# A Nanobody on the Helix and Strand of IbaG

## The chemical problem of the site

A protein surface that mixes greasy side chains with positive charge sets a binder two tasks at once: it must cover the grease snugly, and it must not strand polar or like-charged groups against it. The target here is the acid stress protein IbaG from Buchnera aphidicola, and the binder is a nanobody, a single antibody domain that makes contact mainly through three loops, CDR1, CDR2 and CDR3. Structures and binding outcomes alike are computed by a structure prediction model; none has been measured in an assay.

Target sequence: MQLDKIQNTIKNQLNLKKVLISNHNNHFLITAIGNSFIGMNSLKRQKSIYKILMPYFLTKEIHAVQIQAYTVSEWDQKKFNEK

Starting nanobody sequence: DVQLVESGGGSVQAGGSLRLSCAASGKSLSRFIVGWFRQAPGKEREGVAAGVSKFGITYYADSVKGRFTVSLDNAENTVYLQMNSLKPEDTALYYCAAMETRATSRDRNDPHIYWGQGTQVTVSS

The two are predicted to dock like this:
């Protein structure tokens, strides 16, 4: 599994600041952070990432995906609140 | 669990069309990534088309792009594969699959893929 390649593909195609993928028992959590999400609701943000993942679903390399997509300020606020 | 039953396979001459159906019971397909896969004799099973109903996304292998169309009818809990301009190379056993995006039980280590029994498509010259 080449998670680094998938992370870079998402980051570059969506022009994001940061993309992190963690894998726990073939459940893939994708955290995507960037201001390209400004003006997008949650559904639209998730859709943009799913479009990039479709080839990997067809090869069955991934299929259990949870997406957390934030603008930079949303991410900063989330981390601040968790302290 | 979800159970998948394919239908619509058969024999057709090259250039013809067929429409495959995959009826699901147990759970709504709107919560799955639904795909069509095929296996020709002596070859590995390959992905043909996939859809994510929640987002209205479809994706196709290059070999079928422009000829095949996947669609989902949420009310009938059925996914379709419309196959046009069929070629002898499309001859295969066609399977639908529902790929679980999250485990339905925390007792399992991996999310499950549910498969249908397959329906044969034969395209003659």
């Amino acid at each position: 599994m080449q998670l680094d390649k998938i992370q870079n593909t998402i980051k570059n195609q969506l022009n994001l600041k940061k993309v992190l993928i963690s894998n726990h028992n073939n459940h893939f959590l994708i955290t995507a952070i960037g201001n390209s999400f400004i003006g997008m609701n949650s559904l639209k943000r998730q859709k943009s990432i799913y479009k990039i993942l479709m080839p990997y679903f067809l090869t069955k390399e991934i299929h259990a995906v949870q997406i957390q997509a934030y603008t930079v300020s949303e991410w900063d606020q989330k981390k601040f609140n968790e302290k | 669990d979800v159970q998948l039953v394919e239908s619509g396979g058969g024999s057709v001459q090259a250039g013809g069309s067929l429409r495959l159906s995959c009826a699901a019971s147990g759970k709504s397909l709107s919560r799955f990534i639904v795909g069509w896969f095929r296996q020709a004799p002596g070859k590995e099973r390959e992905g043909v088309a996939a859809g994510v109903s929640k987002f209205g996304i479809t994706y196709y292998a290059d070999s079928v792009k422009g000829r095949f169309t996947v669609s989902l009818d949420n009310a009938e809990n059925t996914v379709y594969l419309q196959m046009n301009s069929l070629k002898p190379e499309d001859t295969a056993l066609y399977y639908c699959a529902a790929m679980e995006t999250r485990a339905t039980s925390r007792d399992r280590n991996d999310p499950h893929i549910y498969w249908g029994q397959g329906t044969q498509v034969t395209v003659s010259s």

Numbering runs sequentially along each chain. On the target, the helical part of the site offers Leu43, Tyr50, Met54, Phe57 and Leu58, with Lys47, Lys51 and the nearby Lys60 adding positive charge. Beside it runs a strand segment containing Val65 and Gln66, flanked by His27, His63 and Ala64. In the starting model, the nanobody's CDR2 lies over the helical part, while CDR3 reaches the strand and its neighbours. Each candidate below alters the best design so far, the incumbent.

## The CDR2 tip and the far end of CDR3

The first candidate combines F55P and P111V. In the incumbent, binder Phe55 sits at the CDR2 tip, packing on target Leu43, Gln46, Lys47 and Tyr50, and its backbone hydrogen-bonds to Lys47. Binder Pro111, late in CDR3, packs on target Asn26, His27 and Ala64. Together the changes are predicted to weaken binding greatly, and the incumbent stays. The model no longer settles on a placement for the nanobody, so no new contacts can be read. Proline offers much less greasy surface than phenylalanine, which may matter, but the pair cannot be separated.

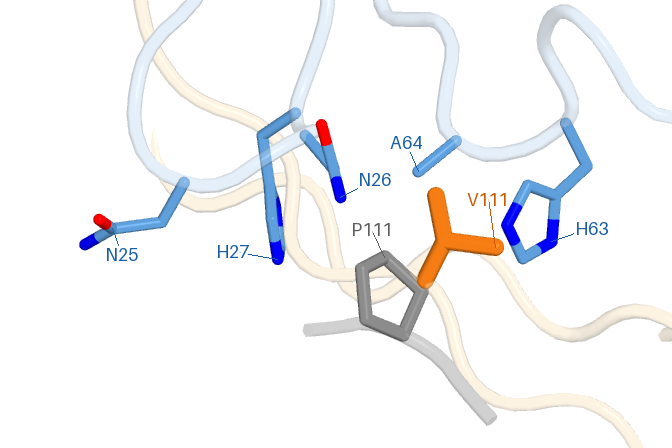
P111V laid onto the incumbent's pose, near target Asn25, Asn26, His27, His63 and Ala64; the old side chain is gray, the new one orange and the target's residues blue. Dashes in these pictures mark polar contacts in a single prediction; the text goes by what most predictions agree on, which may be fewer bonds.

The next candidate carries A50F, F55N and N109Y. Binder Ala50, at the start of CDR2, lightly touches target Met54 and Leu58; Phe55 has the contacts just described; Asn109 in CDR3 brushes target Asn25 and His27. This is a much poorer predicted binder, and the incumbent is kept. Again the model finds no dependable placement. Asparagine is polar where phenylalanine was greasy, a plausible part of the problem, though the two added aromatic rings could equally be at fault.

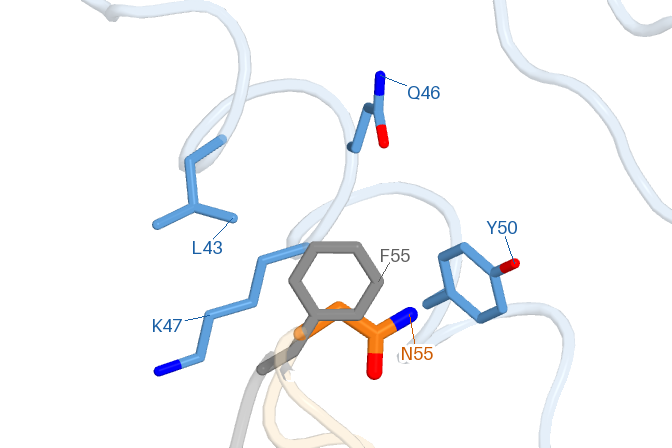
F55N laid onto the incumbent's pose, near target Leu43, Gln46, Lys47 and Tyr50.

## The middle of CDR3

S105P is a single change in mid-CDR3. Binder Ser105 makes no lasting contact with the target. The change is predicted to be advantageous, and S105P is carried forward. Pro105 now grazes target His24 and Gln66, contacts too slight to account for much. Proline restricts a loop's freedom, so a better-ordered CDR3 is a possible reason.

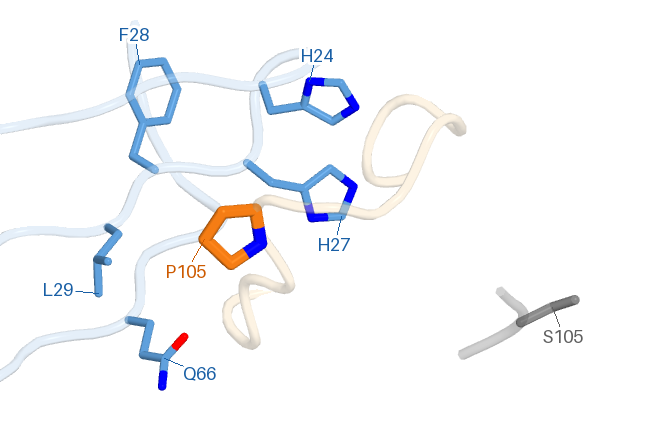
S105P, with target His24, His27, Phe28, Leu29 and Gln66.

The following candidate joins G51Q, I57D and T101I. Binder Gly51 skims target Met54. Binder Ile57, also in CDR2, packs on target Lys47, Tyr50, Lys51 and Met54. Thr101, early in CDR3, shares a backbone-to-backbone hydrogen bond with target Val65. Predicted binding is far weaker, and the incumbent is unchanged. No reliable pose remains. Aspartate could in principle attract the two lysines, but it would also set a charge against Tyr50 and Met54; that cost may dominate, although the other two changes share the suspicion.

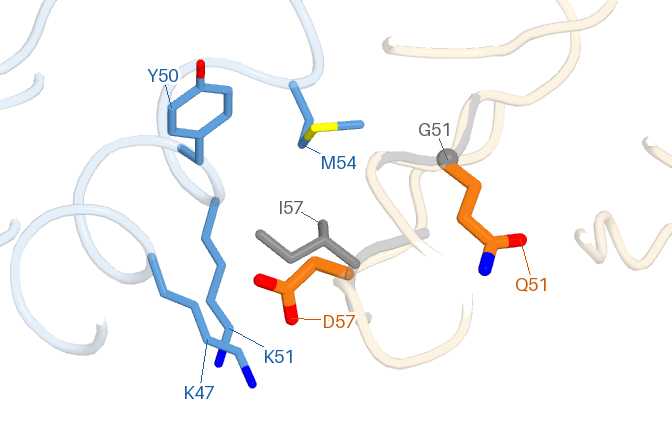
I57D and G51Q laid onto the incumbent's pose, near target Lys47, Tyr50, Lys51 and Met54.

Three CDR3 changes come together next: R102P, D107E and N109P. Binder Arg102 lightly touches target His27, Ala64 and Val65. Asp107 packs on His27 and hydrogen-bonds through its backbone to Asn25, while the backbone of Asn109 hydrogen-bonds to His27. The combination is a better predicted binder and becomes the incumbent. Pro109 now packs on target Ala64, Val65 and Gln66; Pro102 grazes Tyr50, Val65 and Gln66; Glu107 only skims Gln66. The loop has resettled: Thr101 gives up its bond to Val65 and packs on Tyr50, Ala50 packs on Leu58, and the backbone of Pro105 bonds to Gln66. Pro111 keeps only Asn26. Greasy cover from Pro109 may outweigh the lost hydrogen bonds, but no single change can claim the gain.

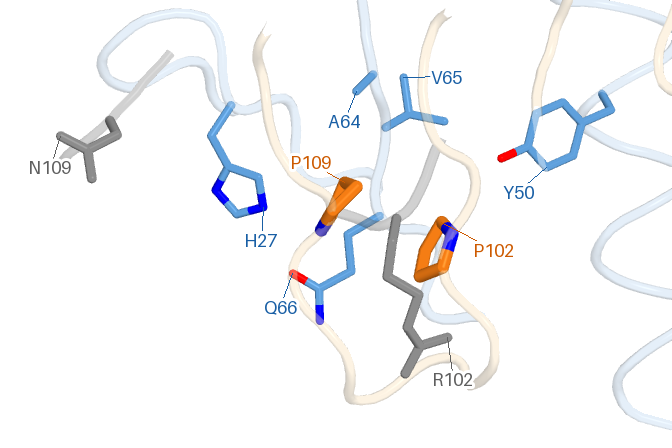
N109P and R102P, with target His27, Tyr50, Ala64, Val65 and Gln66.

## Both loops, then the floor of CDR1 and CDR2

Another candidate holds F55T, P109I and P111S. Binder Phe55 still covers target Leu43, Gln46, Lys47 and Tyr50, Pro109 packs on Ala64, Val65 and Gln66, and Pro111 packs on Asn26. The trio is predicted to be severely damaging, and the incumbent stands. The predicted placement is lost. Threonine is smaller and more polar than phenylalanine, so lost greasy cover is a reasonable suspect, but not an isolated one.

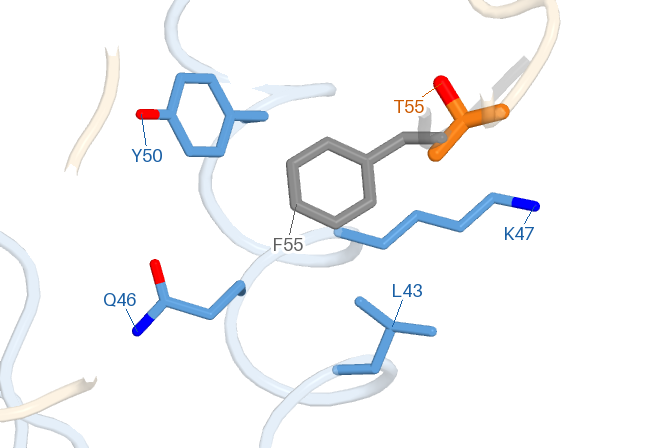
F55T laid onto the incumbent's pose, near target Leu43, Gln46, Lys47 and Tyr50.

I33L, V52P and R106K follow. Binder Ile33 in CDR1 packs on target Tyr50 and Phe57, Val52 in CDR2 packs on Met54, and the backbone of Arg106 in CDR3 hydrogen-bonds to Gln66. Predicted binding is much weaker with all three, so none is adopted. The model offers no trustworthy pose. I33L stays greasy and R106K keeps its positive charge; proline's rigidity at position 52 is perhaps the sharpest disturbance, though this candidate cannot prove it.

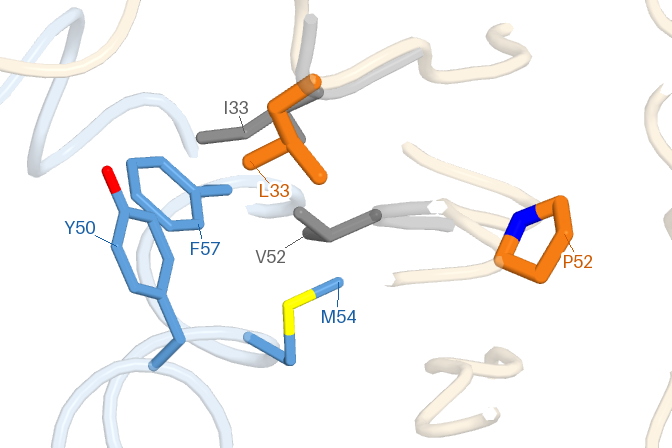
I33L and V52P laid onto the incumbent's pose, near target Tyr50, Met54 and Phe57.

Y59L stands alone. Binder Tyr59, at the end of CDR2, packs on target Met54, Pro55 and Leu58. The change is predicted to weaken binding, plainly but not drastically, and the incumbent remains. Leu59 packs on the same three residues, and Ile33 gains Met54, while Arg108 in CDR3 loses a hydrogen bond to target His27. The contacts give no clear explanation; leucine does lack tyrosine's aromatic ring and hydroxyl.

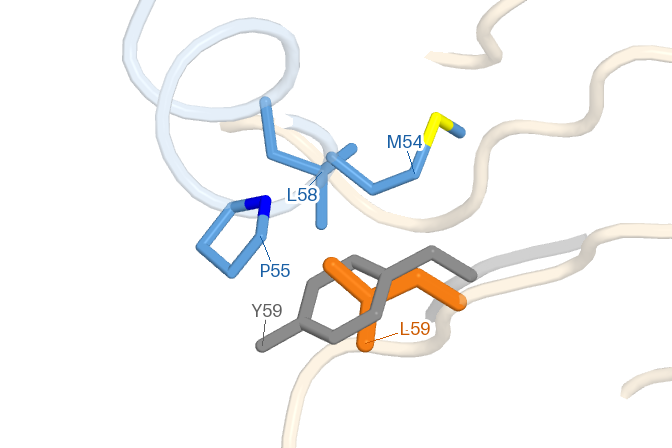
Y59L, with target Met54, Pro55 and Leu58.

I57A is also a single change. Binder Ile57 spans target Lys47, Tyr50, Lys51 and Met54. Cutting it back to alanine is predicted to be severely damaging, and isoleucine is retained. The nanobody has no confidently predicted position afterwards. With nothing else altered, the loss belongs to this position, and the likely reason is alanine's much smaller greasy surface.

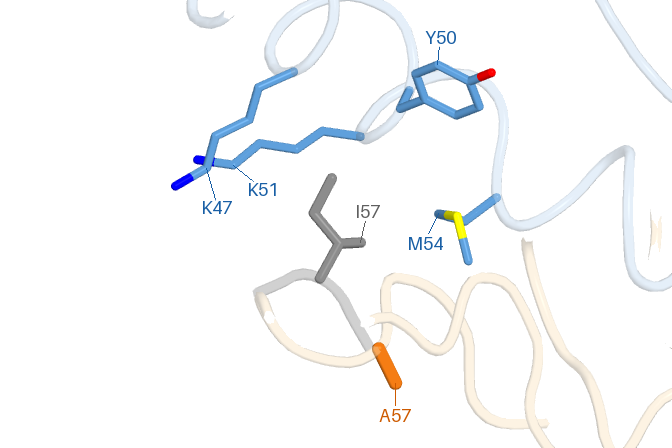
I57A laid onto the incumbent's pose, near target Lys47, Tyr50, Lys51 and Met54.

## The two flanks of CDR3

In the next candidate the only change is T101D. Binder Thr101 now packs on target Tyr50. The aspartate version is a far poorer predicted binder, and the incumbent holds. Its pose cannot be resolved. Since the change is isolated, a negative charge appears ill-suited to this spot, probably because it is costly to bury beside an aromatic ring.

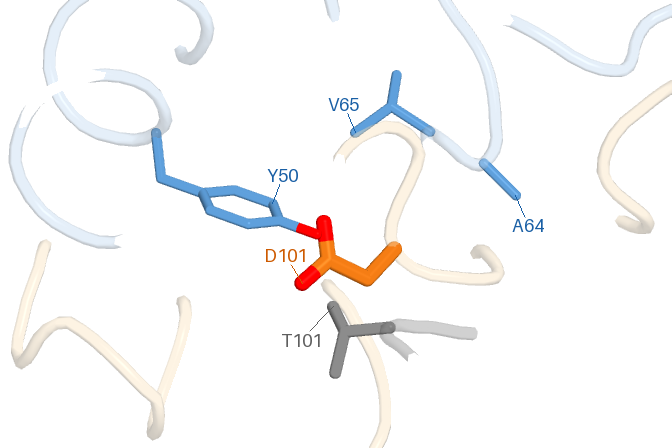
T101D laid onto the incumbent's pose, near target Tyr50, Ala64 and Val65.

E100L and P109G arrive as a pair. Binder Glu100 barely reaches target Ala64, whereas Pro109 packs on Ala64, Val65 and Gln66. Binding is predicted to weaken greatly, and neither change is kept. Leu100 merely grazes His63 and Ala64, and Gly109 has no lasting contact. The hydrogen bonds from Pro105's backbone to Gln66 and from Arg108 to His27 also vanish. Glycine has no side chain to provide cover, which probably contributes, though E100L is not excluded.

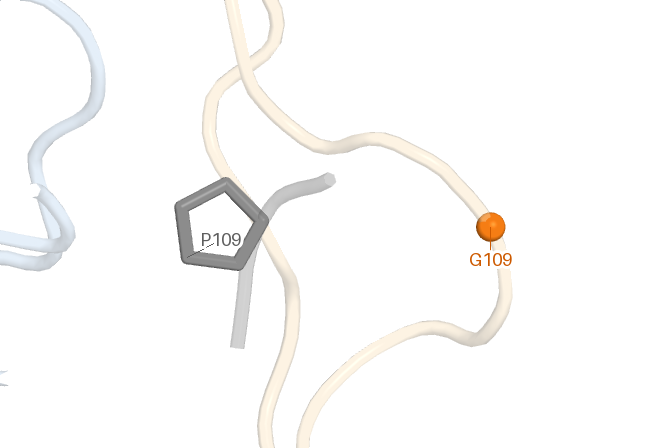
P109G, with no target residue close enough to be drawn.

## CDR2 position 52 and its CDR3 neighbours

V52A trims one binder side chain that packs on target Met54. It is predicted to be tolerated, with binding about the same, and the incumbent keeps its valine. Ala52 still packs on Met54, which fits the small effect. The bond from Arg108 to His27 disappears here too, at no evident cost, so its loss is a weak explanation for the setback with Y59L.

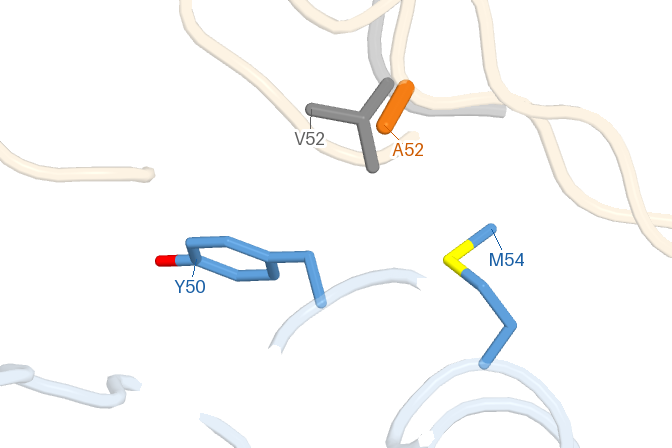
V52A, with target Tyr50 and Met54.

M99H replaces a binder methionine, early in CDR3, that packs on target His63. Predicted binding is essentially level, and the change is not carried forward. His99 packs on Phe57, His63 and Ala64, its side chain hydrogen-bonds to the backbone of Ala64, and Pro102 packs on Val65. Why these additions bring no predicted benefit is not evident from the contacts; a longer contact list is not automatically a better interface.

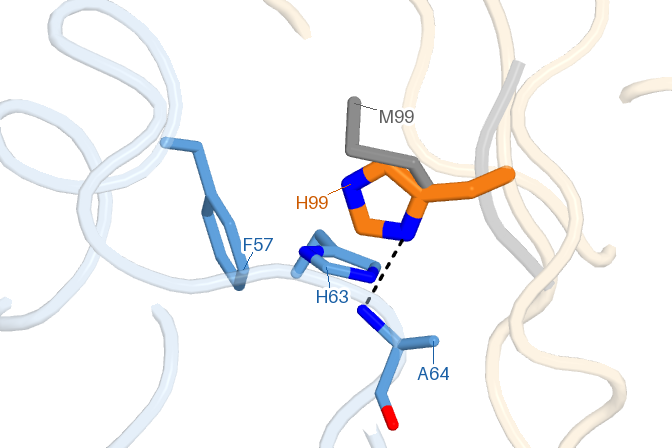
M99H, with target Phe57, His63 and Ala64.

I33M, F55N and P105I form the next candidate. Binder Ile33 packs on target Tyr50 and Phe57, Phe55 covers Leu43, Gln46, Lys47 and Tyr50, and the backbones of Phe55 and Pro105 hydrogen-bond to Lys47 and Gln66 respectively. The set is predicted to be highly damaging, and the incumbent is untouched. No firm placement survives. Asparagine again puts polarity where grease sat, a likely but unproven contributor.

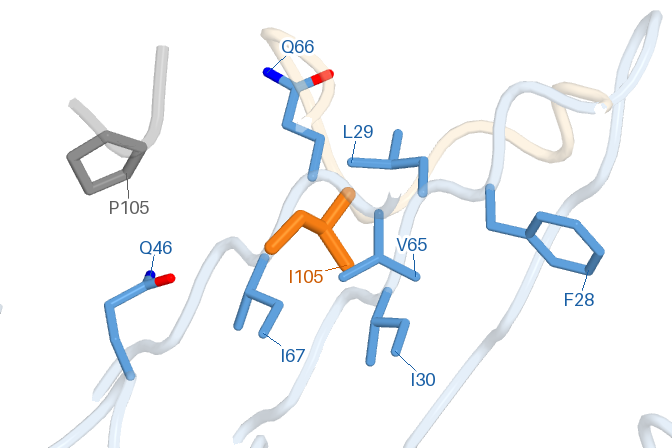
P105I laid onto the incumbent's pose, near target Phe28, Leu29, Ile30, Gln46, Val65, Gln66 and Ile67.

V52L and R108P are paired next. Binder Val52 packs on target Met54; Arg108 packs on His27 and hydrogen-bonds to it. The pair is predicted to strengthen binding and becomes the incumbent. Leu52 packs on Tyr50, Ile33 adds Met54, and Pro105 adds Gln46. Pro108 only grazes His27 and Gln66, and Ile113 lets go of His63. Leucine's larger greasy surface may help, but R108P shares any credit.

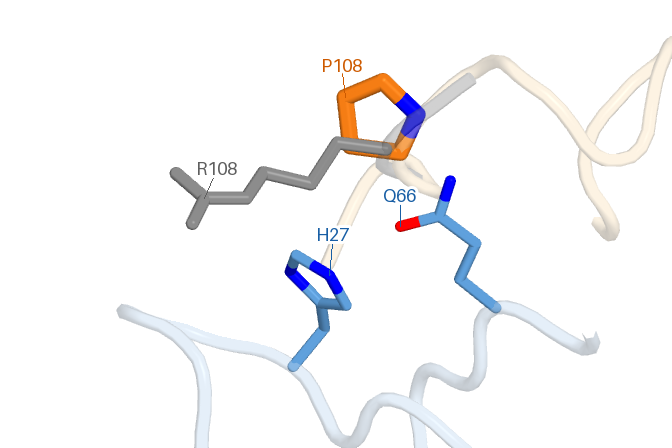
R108P, with target His27 and Gln66.

## CDR2 and CDR3 acting together

L52A, Y59M and P102Y are combined. Binder Leu52 packs on target Tyr50, Tyr59 on Met54, Pro55 and Leu58, and Pro102 skims Tyr50 and Val65. This is a far poorer predicted binder, so the incumbent persists. Ala52 just touches Met54, Met59 holds all its predecessor's contacts, and Tyr102 finds no steady partner. Lys54 gains Leu43, Ile113 regains His63, and Thr101's backbone bonds to Tyr50. Against that, Pro105 loses Gln46, and the backbone bonds from Pro105 and Arg106 to Gln66 are gone. Weaker CDR3 anchoring is a plausible reason, with no one change identified as its source.

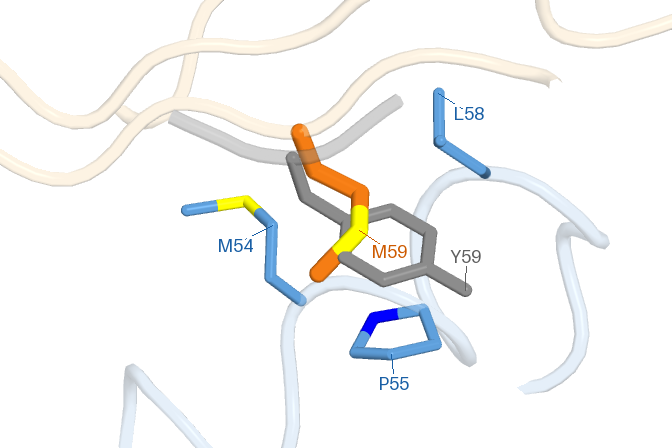
Y59M, with target Met54, Pro55 and Leu58.

Y59E, T101V and P105Y come as another trio. Binder Tyr59 covers target Met54, Pro55 and Leu58; Thr101 packs on Tyr50; Pro105 packs on Gln46 and bonds through its backbone to Gln66. Predicted binding drops sharply, and all three are set aside. The model cannot place this nanobody with confidence. Glutamate's charge suits a greasy patch poorly, though the other changes may contribute.

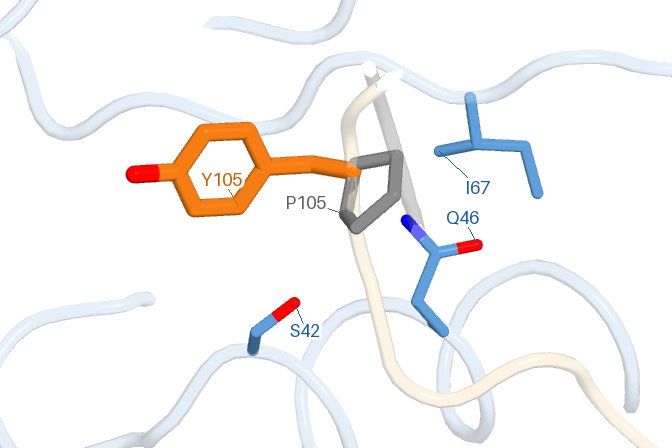
P105Y, with target Ser42, Gln46 and Ile67.

I33F, F55Y and Y59S alter the CDR1 and CDR2 face. Binder Ile33 packs on target Tyr50, Met54 and Phe57, Phe55 on Leu43, Gln46, Lys47 and Tyr50, and Tyr59 on Met54, Pro55 and Leu58. Together they are predicted to weaken binding greatly, and the incumbent stays. The pose shifts: Phe33 packs on Met54, Pro55 and Leu58, Tyr55 merely brushes Thr9 and Gln13, Ser59 grazes Pro55, and Pro111 loses Asn26. Tyr55 is still aromatic, so a ring alone does not secure position 55; small, polar Ser59 may add to the loss.

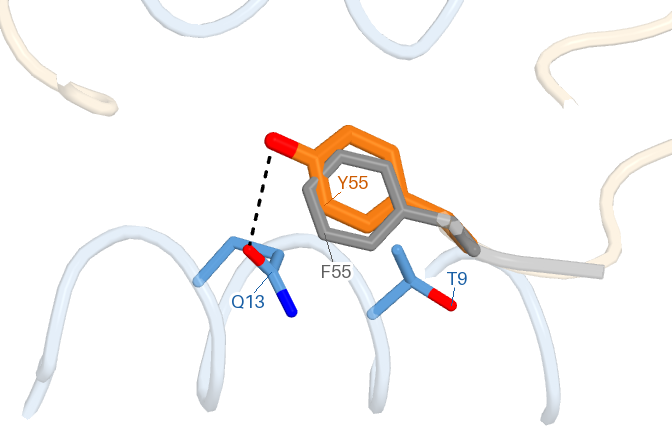
F55Y, with target Thr9 and Gln13.

L52K and P109L make up the last candidate. Binder Leu52 packs on target Tyr50, and Pro109 on His27, Ala64, Val65 and Gln66. The pair is predicted to be severely damaging, and the incumbent is retained. No dependable pose emerges. Lys52 would bring positive charge toward a region already holding Lys47 and Lys51, a likely source of repulsion, but P109L is not cleared.

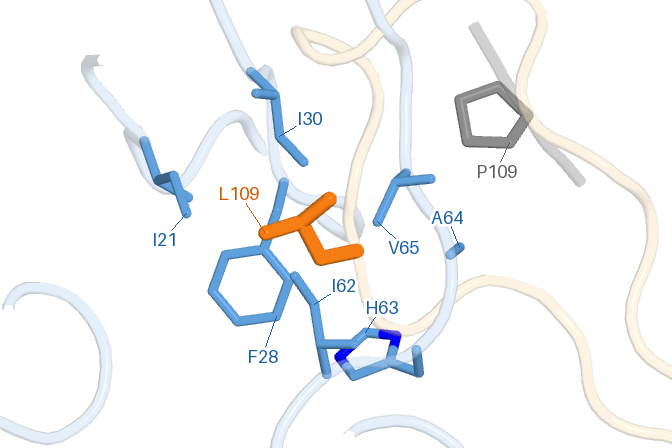
P109L laid onto the incumbent's pose, near target Ile21, Phe28, Ile30, Ile62, His63, Ala64 and Val65.

## The resulting design

The overall best is the incumbent formed with V52L and R108P, which also carries S105P, R102P, D107E and N109P. It is predicted to bind far more strongly than the starting nanobody, and its modelled interface is confident.

Final nanobody sequence: DVQLVESGGGSVQAGGSLRLSCAASGKSLSRFIVGWFRQAPGKEREGVAAGLSKFGITYYADSVKGRFTVSLDNAENTVYLQMNSLKPEDTALYYCAAMETPATPREPPDPHIYWGQGTQVTVSS

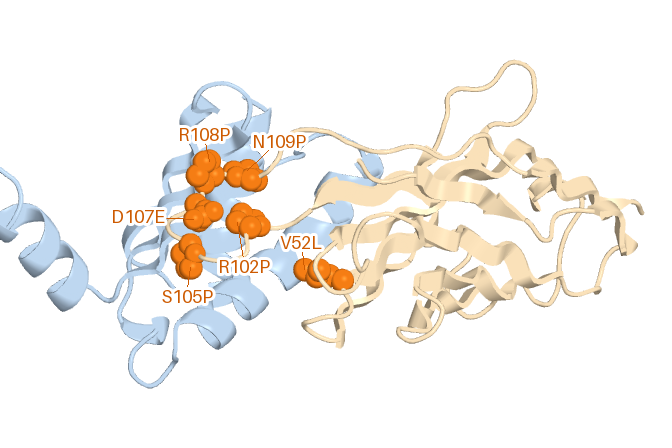
The whole final complex, with the target pale blue, the binder pale orange and the side chains that differ from the start shown as orange spheres.

## What this target wants from a binder

The predictions favor a greasy CDR2 over the helical part of the site. Binder position 57 has the clearest evidence: isoleucine is favored over alanine when changed alone, and aspartate fares badly in company. Position 59 favors tyrosine; leucine alone is plainly poorer, while methionine, glutamate and serine appear only in failing combinations. Position 55 favors phenylalanine over target Leu43, Gln46, Lys47 and Tyr50, but every alternative came with other changes. The same doubt covers position 33, where isoleucine outlasts leucine, methionine and phenylalanine.

Position 52 is more forgiving: alanine alone matches valine, and leucine belongs to an improved pair. Proline and lysine there occur only in failures, so rigidity and added positive charge are best treated as risks.

In CDR3, the predictions favor proline at 105, supported by a single change, and at 109 beside target Ala64, Val65 and Gln66, supported only in combination. Prolines at 102 and 108 also belong to improved sets, without separate proof. Position 101 favors threonine against Tyr50, and aspartate is best avoided. Position 99 accepts methionine or histidine equally. Proline at 111 is favored over valine and serine, again without isolation.

Above all, the predictions favor greasy side chains of fitting size over Tyr50, Met54 and Leu58, and a CDR3 that stays anchored at Gln66. They warn against charge buried in that patch and against judging a change by its number of contacts.